# Side-chain replacements in an antibody Fv against a GyrI-like protein

The target is a GyrI-like small molecule binding domain-containing protein: MTLHTFPKQKYVVFKHFGPSNEIPYTYGELWKVFDRGGYKIKVGMPEIEIVKSNMFGKEETAEYEMEIWLPVQ

The starting Fv, with VH and VL each numbered sequentially: VH: QVQLVQSGAEVKKPGASVKVSCKASGYDFIANFFHWVRQAPGQGLEWMGRIDPLLGFTKYAPRLQDRVTMTRDTSTSTVYMELSSLRSEDTAVYYCARRRNGTIAYWGQGTTVTVSS VL: DVVMTQSPLSLPVTLGQPASISCKSSQSLLDKYGYIELNWFQQRPGQSPRRLIYEASKRSSGVPDRFSGSGSGTDFTLKISRVEAEDVGVYYCMQDLKQTDTFGQGTRLEIK

Predicted structure:
Amino acid sequence: MTLHTFPKQKYVVFKHFGPSNEIPYTYGELWKVFDRGGYKIKVGMPEIEIVKSNMFGKEETAEYEMEIWLPVQ
Amino acid sequence: QVQLVQSGAEVKKPGASVKVSCKASGYDFIANFFHWVRQAPGQGLEWMGRIDPLLGFTKYAPRLQDRVTMTRDTSTSTVYMELSSLRSEDTAVYYCARRRNGTIAYWGQGTTVTVSS
Amino acid sequence: DVVMTQSPLSLPVTLGQPASISCKSSQSLLDKYGYIELNWFQQRPGQSPRRLIYEASKRSSGVPDRFSGSGSGTDFTLKISRVEAEDVGVYYCMQDLKQTDTFGQGTRLEIK
Repeated sequence: MTLHTFPKQKYVVFKHFGPSNEIPYTYGELWKVFDRGGYKIKVGMPEIEIVKSNMFGKEETAEYEMEIWLPVQ
Repeated sequence: QVQLVQSGAEVKKPGASVKVSCKASGYDFIANFFHWVRQAPGQGLEWMGRIDPLLGFTKYAPRLQDRVTMTRDTSTSTVYMELSSLRSEDTAVYYCARRRNGTIAYWGQGTTVTVSS
Repeated sequence: DVVMTQSPLSLPVTLGQPASISCKSSQSLLDKYGYIELNWFQQRPGQSPRRLIYEASKRSSGVPDRFSGSGSGTDFTLKISRVEAEDVGVYYCMQDLKQTDTFGQGTRLEIK
């Protein structure tokens, strides 16, 4: 087991609703909101996708949901 | 200053493919879509598709989706548009464009592609 | 698909006079976040297109204030309060509602 420490980082959080094959469309929409909100992505920090365990096996259904965390400057 | 610099003019025969490049600077490469738009001589603007440089996801105009492929190379800050099975009606100026404020804002200088036998 | 229809397609104008270009969409361009996904572009002869207006009425940086956009729903207008020689070119409206952009046919503005 290796300890990993992450730096403090601001994120903008978006929620995706719907089948996982629609996630690319959700990214396209959130880029519009992101850009219009004046946020700038923090280069060199990863985006984070969060899926709760009660969504496992539901990826192709309309009830699937997950969070997209984009790092901001 | 935001700049989009495209590759040079191309002359192709029917049935060939063309790959146009667009090198971006002055704006974080991964931070928004690139679009491709073409304009046949004397005609209006036709949207071809777009690519998300962060994830590589694409969306193409339905009329072109069987023949167009868009890719990116983050190490060179470059996006590409490849059009296959060229026809004479594909003769056009091909523009790359980039979003700001939620929509297309910055345009490349254009790349002339001529398809003739 | 969203169809964009411009009128007129040809617009001869006397220098110093106003000009008005109409753009109609086949469906409302108001998105679920409250943004109006209607944009205007200018293409001067021999040049790449240039964005004039985004979100129906917001002027892009560096665009003179003689250009203004208005409208909502399906009916939109670009106005030039006083046409100058440099305004010659083709004007396009464009929608970006569902990540599948479409342009109007273009309006060719000429000095008569």

All structures and binding outcomes described here are computed predictions, and none comes from an experiment.

## The VH loops around target Tyr27 and Trp31

The first variant, VH L55K, is predicted to improve binding. In CDR-H2, VH Leu55 rests against target Tyr27. Lysine keeps that contact and adds salt bridges to target Glu47 and Glu49. The site probably suits it because its methylenes can lie along the ring while its charged tip reaches the carboxylates. This variant becomes the running best.

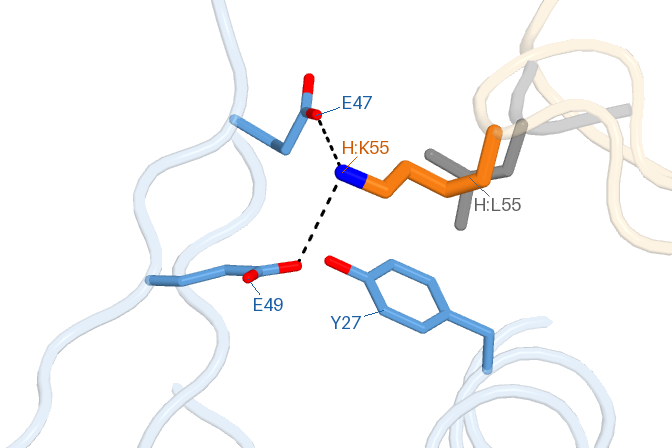
VH L55K beside target Tyr27, Glu47 and Glu49, with the old side chain gray, the new one orange and the target's residues blue. Dashes in these pictures mark polar contacts in a single prediction; the text goes by what most predictions agree on, which may be fewer bonds.

VH I30Y/K55W is a poorer predicted binder than the running best and is dropped. Tryptophan spreads over target Tyr27, Trp31, Glu47 and Leu70 and hydrogen-bonds to Glu47, but the salt bridges are gone. In CDR-H1, VH Tyr30 meets target Val43, whereas the isoleucine meets Ile41. Broader packing may be a poor trade for charge pairing, though either replacement could be responsible.

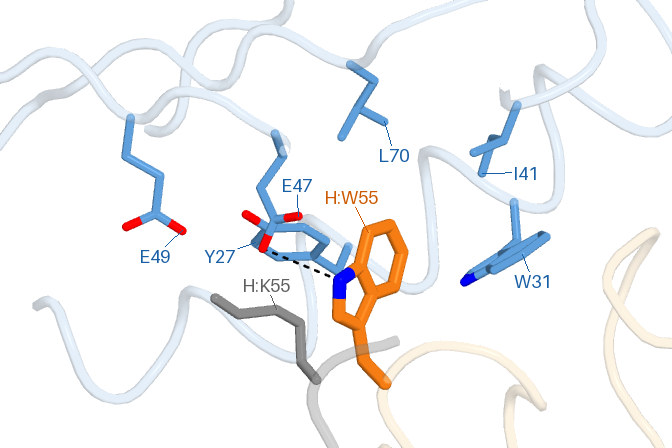
VH K55W with target Tyr27, Trp31, Ile41, Glu47, Glu49 and Leu70.

The pair VH F29S/N101E is expected to hurt and is not kept. VH position 29 has no stable target contact with either residue, and VH position 101, in CDR-H3, keeps its backbone hydrogen bond to target Asp35, so these contacts explain little. Serine might weaken the internal support of CDR-H1, or glutamate might be repelled by that aspartate.

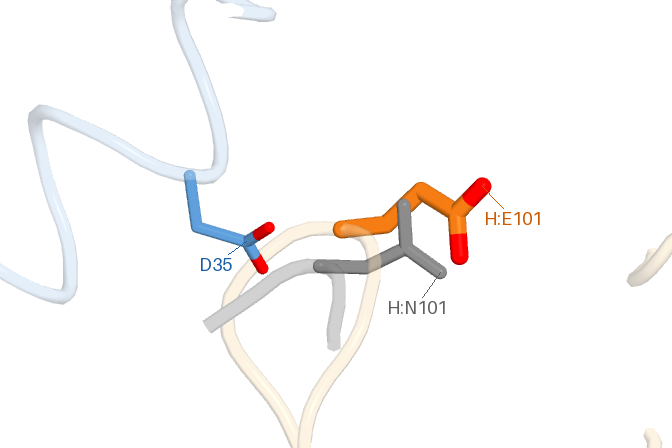
VH N101E next to target Asp35.

With VH A31Y/F57V, predicted binding is greatly impaired, and the running best stands. VH Tyr31 touches target Trp31 and Ile41, just as the alanine does, so its bulk finds no new partner. In CDR-H2, VH Phe57 spans target Pro24 and Tyr27, while valine reaches only the proline. Crowding at one site and lost aromatic packing at the other are both plausible.

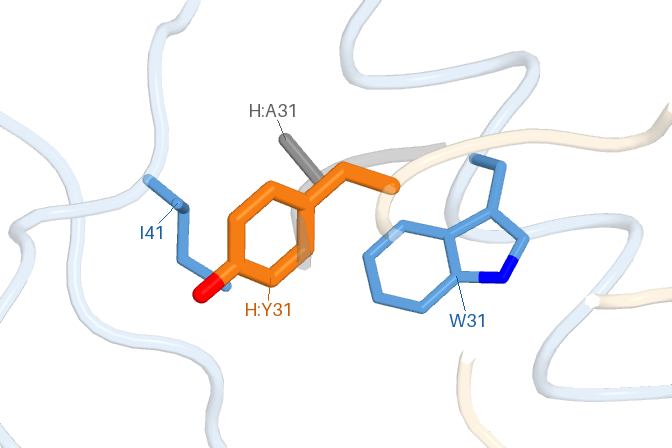
VH A31Y against target Trp31 and Ile41.

VH K55L/VL Q99E gives a much poorer predicted binder and is discarded. It removes the lysine that pairs with target Glu47 and Glu49, along with a CDR-L3 glutamine that hydrogen-bonds to target Glu29 and the backbone of Tyr25. The complex cannot be modelled reliably, so the new contacts are unknown. Losing a positive charge and adding a negative one near target glutamates is a reasonable suspect.

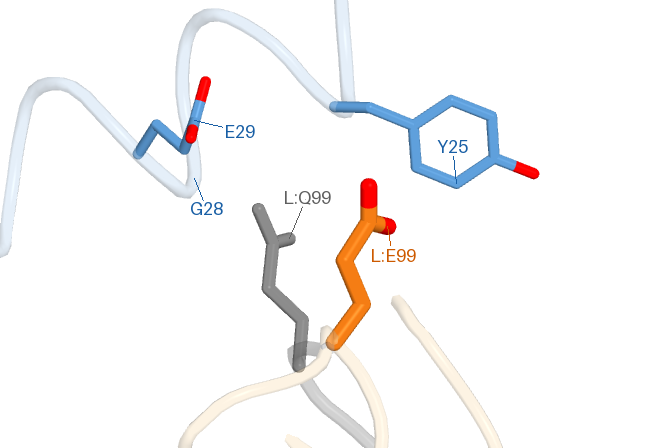
VL Q99E with target Tyr25, Gly28 and Glu29.

VH F33L/F57Y is expected to help, and both replacements join VH Lys55 in the running best. In CDR-H1, VH Phe33 covers target Gly28 and Trp31, whereas leucine here touches only the glycine. VH Tyr57 keeps a ring against target Pro24 and Tyr27. Elsewhere, VL Asp96 loses its salt bridge to target Lys32. These contacts do not account for the gain, and neither replacement can be credited alone.

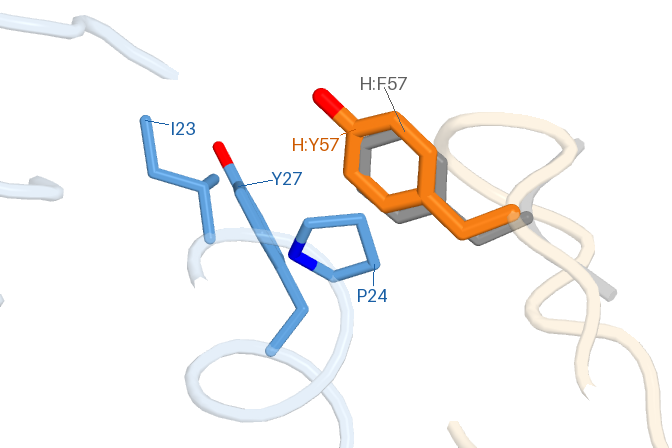
VH F57Y alongside target Ile23, Pro24 and Tyr27.

On its own, VH L54V is predicted to impair binding, so the leucine stays. From CDR-H2, VH Leu54 reaches target Tyr27, Trp31 and Glu47, but valine retains only the tryptophan. VH Leu33 and VH Arg99 also let go of target Gly28. A shorter side chain that branches close to the backbone probably cannot fill this space.

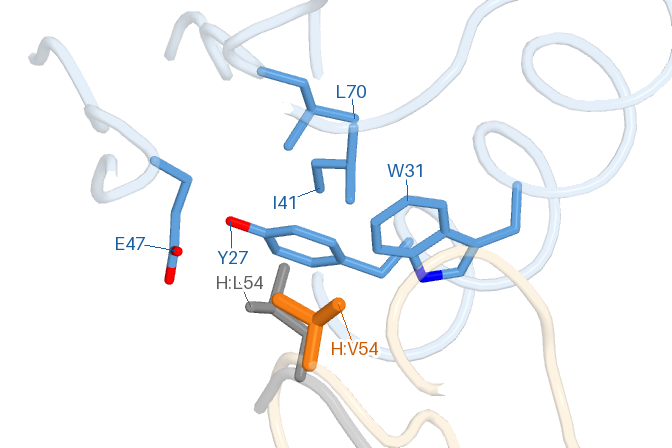
VH L54V among target Tyr27, Trp31, Ile41, Glu47 and Leu70.

## CDR-L1 and CDR-H2 along the target helix

VL D31K/E37S is expected to hurt badly and is left behind. In the running best, VL Asp31 pairs with target Arg36, and VL Glu37 with target Lys32 and Arg36. The serine makes no lasting contact. The new lysine finds target Glu29 but also sits near the like charge of target Lys32. The new pairing apparently cannot make up for stripping acidic partners from this basic patch.

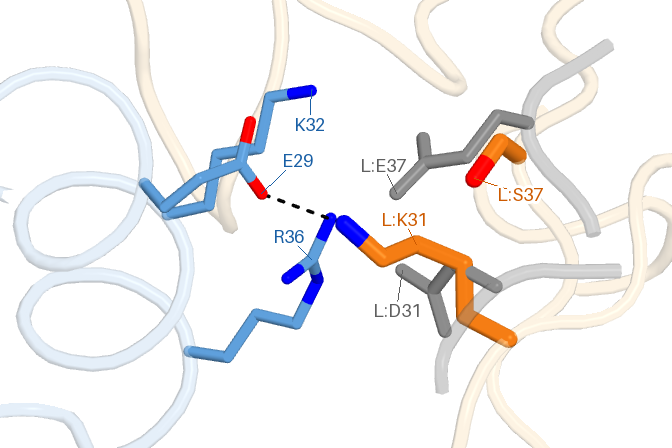
VL D31K/E37S facing target Glu29, Lys32 and Arg36.

Restoring two starting residues with VH K55L/Y57F yields a far poorer predicted binder, and the running best is unchanged. Leucine still lies on target Tyr27, and phenylalanine on target Pro24 and Tyr27. What disappears is the charge pairing with target Glu47 and Glu49, together with the contact of VH Leu54 with that Glu47. This agrees with the first variant, though the missing hydroxyl may also contribute.

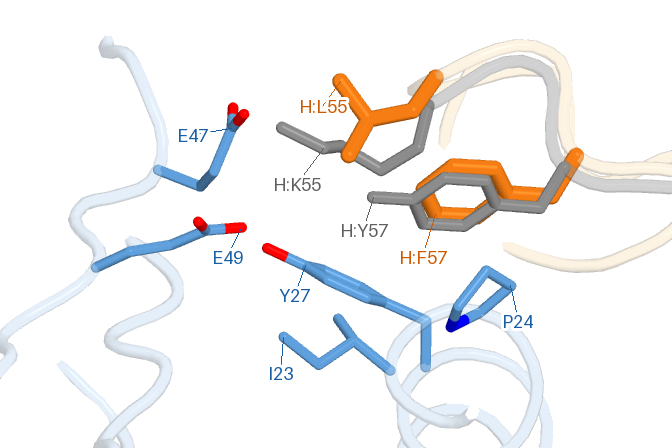
VH K55L/Y57F with target Ile23, Pro24, Tyr27, Glu47 and Glu49.

The single replacement VH D52S is predicted to impair binding and is not adopted. Both aspartate and serine hydrogen-bond to target Trp31 from CDR-H2, so the direct contact does not explain the loss. Farther away, VH Arg99 loses its hydrogen bond to the backbone of target Gly28. The aspartate may help organize the surrounding loops.

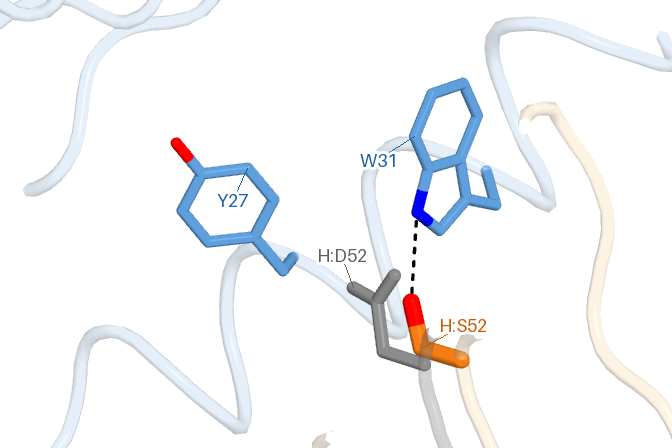
VH D52S near target Tyr27 and Trp31.

VL Y33R leaves predicted binding about the same, and the tyrosine is retained. Arginine preserves the contact with target Val33 and adds a salt bridge to target Glu29, while VL Asp31 loses its own to target Arg36. The changes may cancel, and an exposed ion pair often yields little because water already solvates the charges well.

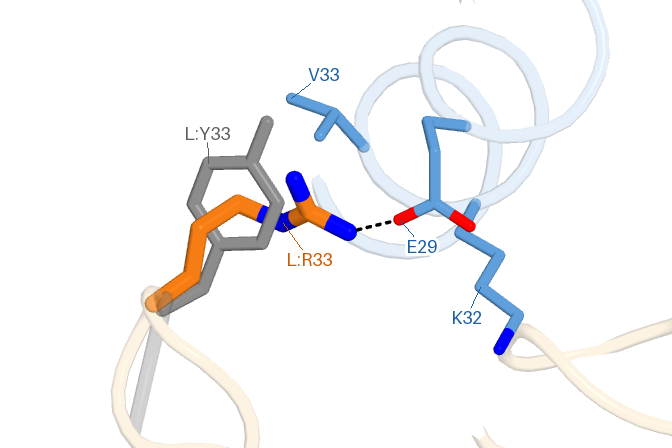
VL Y33R beside target Glu29, Lys32 and Val33.

## The CDR3 loops and CDR-H1 near target Lys32 and Asp35

VH R99M/VL Q99E also makes no clear difference to predicted binding and is not carried forward. VH Arg99 hydrogen-bonds to the backbone of target Gly28 but lies against the like-charged target Lys32. Methionine contacts target Trp31 and Lys32 without that repulsion. VL Glu99 stays on target Tyr25 but lacks the glutamine's hydrogen bonds. A gain in VH could be masking a loss in VL.

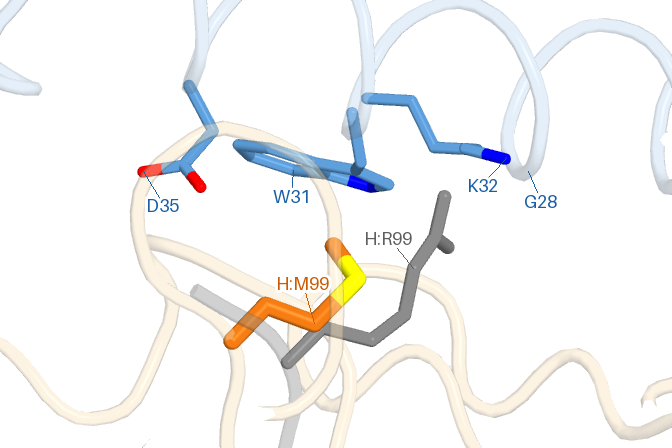
VH R99M with target Gly28, Trp31, Lys32 and Asp35.

VH N32S/Y57F is a poorer predicted binder and is set aside. VH Asn32 hydrogen-bonds to target Asp35, whereas serine only grazes target Trp31, and neighbouring VH Ala31 comes away from target Trp31 and Ile41. VH Phe57 keeps the tyrosine's packing partners. The contacts point toward a loosened CDR-H1, without clearing the other replacement.

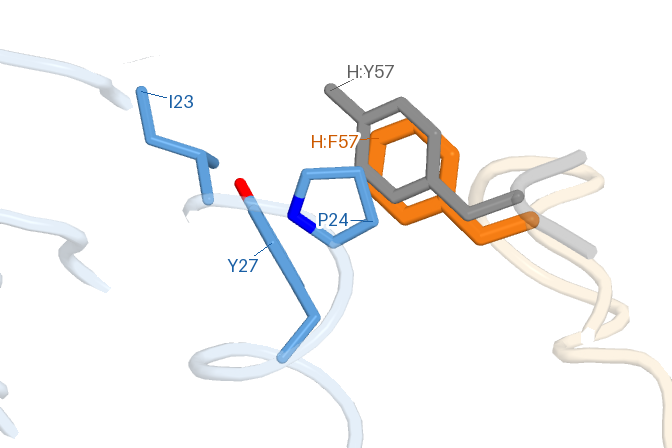
VH Y57F against target Ile23, Pro24 and Tyr27.

Combining VH A31G/R99M is predicted to improve binding, and both replacements enter the running best. VH Met99 lies against target Trp31, Lys32 and Asp35, and the backbone of VH Arg100 gains a hydrogen bond to that aspartate. VH Gly31 only brushes target Trp31, Phe34 and Ile41, giving up the alanine's firmer contact. Relief of repulsion and extra room may let the loops settle, outweighing the polar contacts lost by VL Asp31 and VL Asp96, but neither replacement is tested alone.

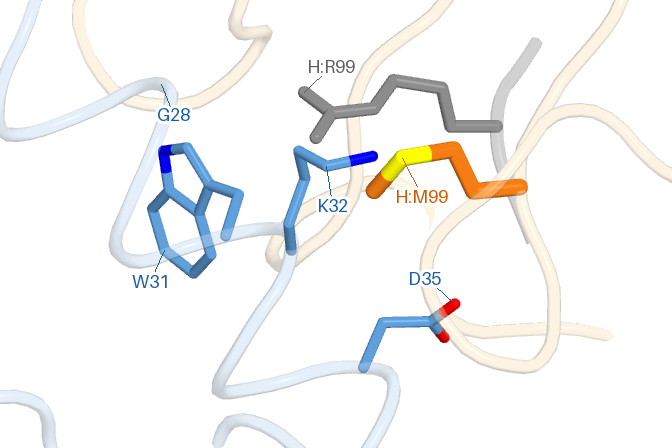
VH R99M amid target Gly28, Trp31, Lys32 and Asp35.

VH M99Q/VL Q99E is expected to hurt, so neither is kept. VH Gln99 makes only glancing contact with target Lys32 and Asp35 and leaves target Trp31, and the backbone bond from VH Arg100 is lost. VL Glu99 again lacks the hydrogen bond to the backbone of target Tyr25, perhaps because a carboxylate cannot donate one as an amide can. Either change could carry the cost.

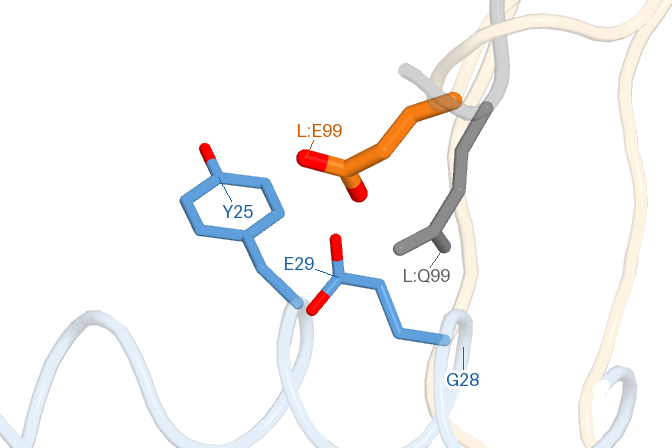
VL Q99E near target Tyr25, Gly28 and Glu29.

## CDR-H1 and its neighbours around target Ile41

Predicted binding is impaired by VH Y27Q/L54I, and the running best holds. VH position 27 has no persistent target contact before or after. VH Ile54 keeps target Trp31 but exchanges target Glu47 for Ile41, while VH Asn32 and VH Arg100 lose their hydrogen bonds to target Asp35. As with valine, a beta-branched residue may fit poorly here, although VH Tyr27 could also be supporting its own loop.

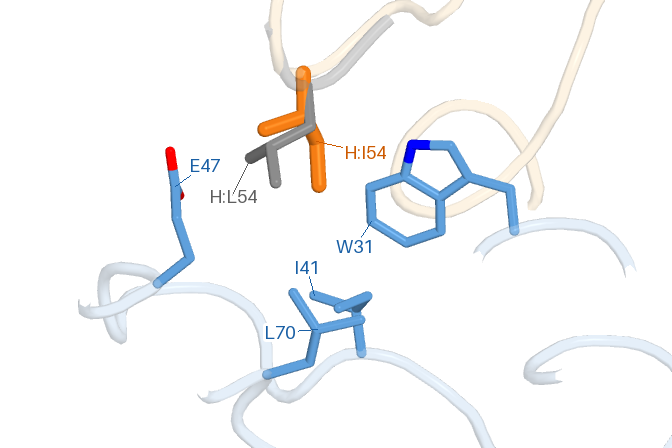
VH L54I with target Trp31, Ile41, Glu47 and Leu70.

VH I30F/VL K32H is expected to bind about as well as the running best and is not taken up. Phenylalanine sits on target Ile41 as the isoleucine does. Histidine gives up the salt bridge between VL Lys32 and target Glu29, while VL Gln99 gains a hydrogen bond to that glutamate. Both positions look tolerant, unless opposing effects are cancelling.

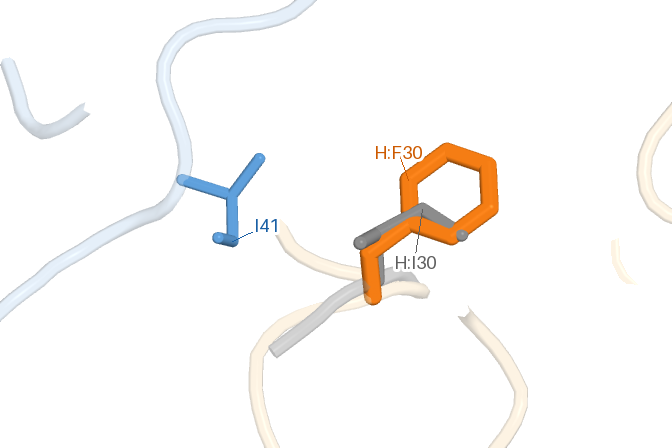
VH I30F next to target Ile41.

VH G31A/N101D makes a poorer predicted binder and is rejected. Alanine regains its contact with target Trp31 and Ile41, and VH Asp101 keeps the backbone bond to target Asp35. However, VH Asn32 and VH Arg100 lose their hydrogen bonds to that aspartate, and VH Gly102 loses its backbone bond to target Lys32. As with VH N101E, an acid near target Asp35 may be unwelcome, though the restored methyl group could also shift the loops.

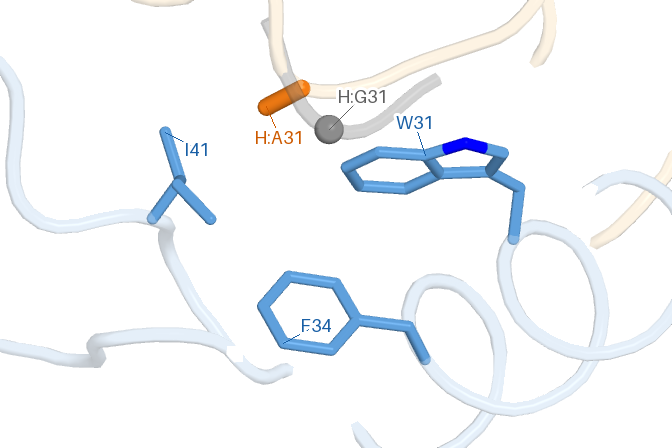
VH G31A beside target Trp31, Phe34 and Ile41.

## The interface as a whole

The overall best design carries VH A31G/F33L/L55K/F57Y/R99M with VL unchanged. It is a far better predicted binder than the starting Fv, and its interface is modelled with confidence.

Its sequence: VH: QVQLVQSGAEVKKPGASVKVSCKASGYDFIGNLFHWVRQAPGQGLEWMGRIDPLKGYTKYAPRLQDRVTMTRDTSTSTVYMELSSLRSEDTAVYYCARMRNGTIAYWGQGTTVTVSS VL: DVVMTQSPLSLPVTLGQPASISCKSSQSLLDKYGYIELNWFQQRPGQSPRRLIYEASKRSSGVPDRFSGSGSGTDFTLKISRVEAEDVGVYYCMQDLKQTDTFGQGTRLEIK

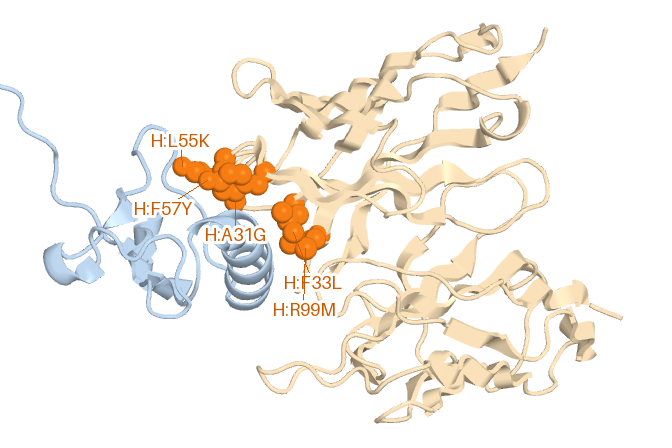
The whole final complex, with the target pale blue, the binder pale orange and the side chains that differ from the start as orange spheres.

The predictions favor a binder that matches the target's charges patch by patch. The clearest case is lysine at VH position 55, lying along target Tyr27 and reaching target Glu47 and Glu49. Target Lys32 and Arg36 are best met by acids, here VL Glu37, VL Glu55 and VL Asp96.

Between these patches, the favored surface is mostly nonpolar and closely fitted. Against target Trp31, VH Leu54 is preferred to valine, with VH Asp52 preferred to serine as the hydrogen-bonding partner. An aromatic ring at VH position 57 covers target Pro24 and Tyr27, and VH Gly31, VH Leu33 and VH Met99 line the helix, although the evidence for these comes only from paired replacements. VH Asn32 and the CDR-H3 backbone hold target Asp35, while the amide of VL Gln99 holds the backbone of target Tyr25.

The predictions argue against removing the charge at VH position 55 or putting a beta-branched residue at VH position 54. More tentatively, they disfavor bulk at VH position 31, acids at VH position 101 or VL position 99, and loss of the CDR-L1 carboxylates. An added contact seems to be worth little if it displaces a pairing that already suits the target.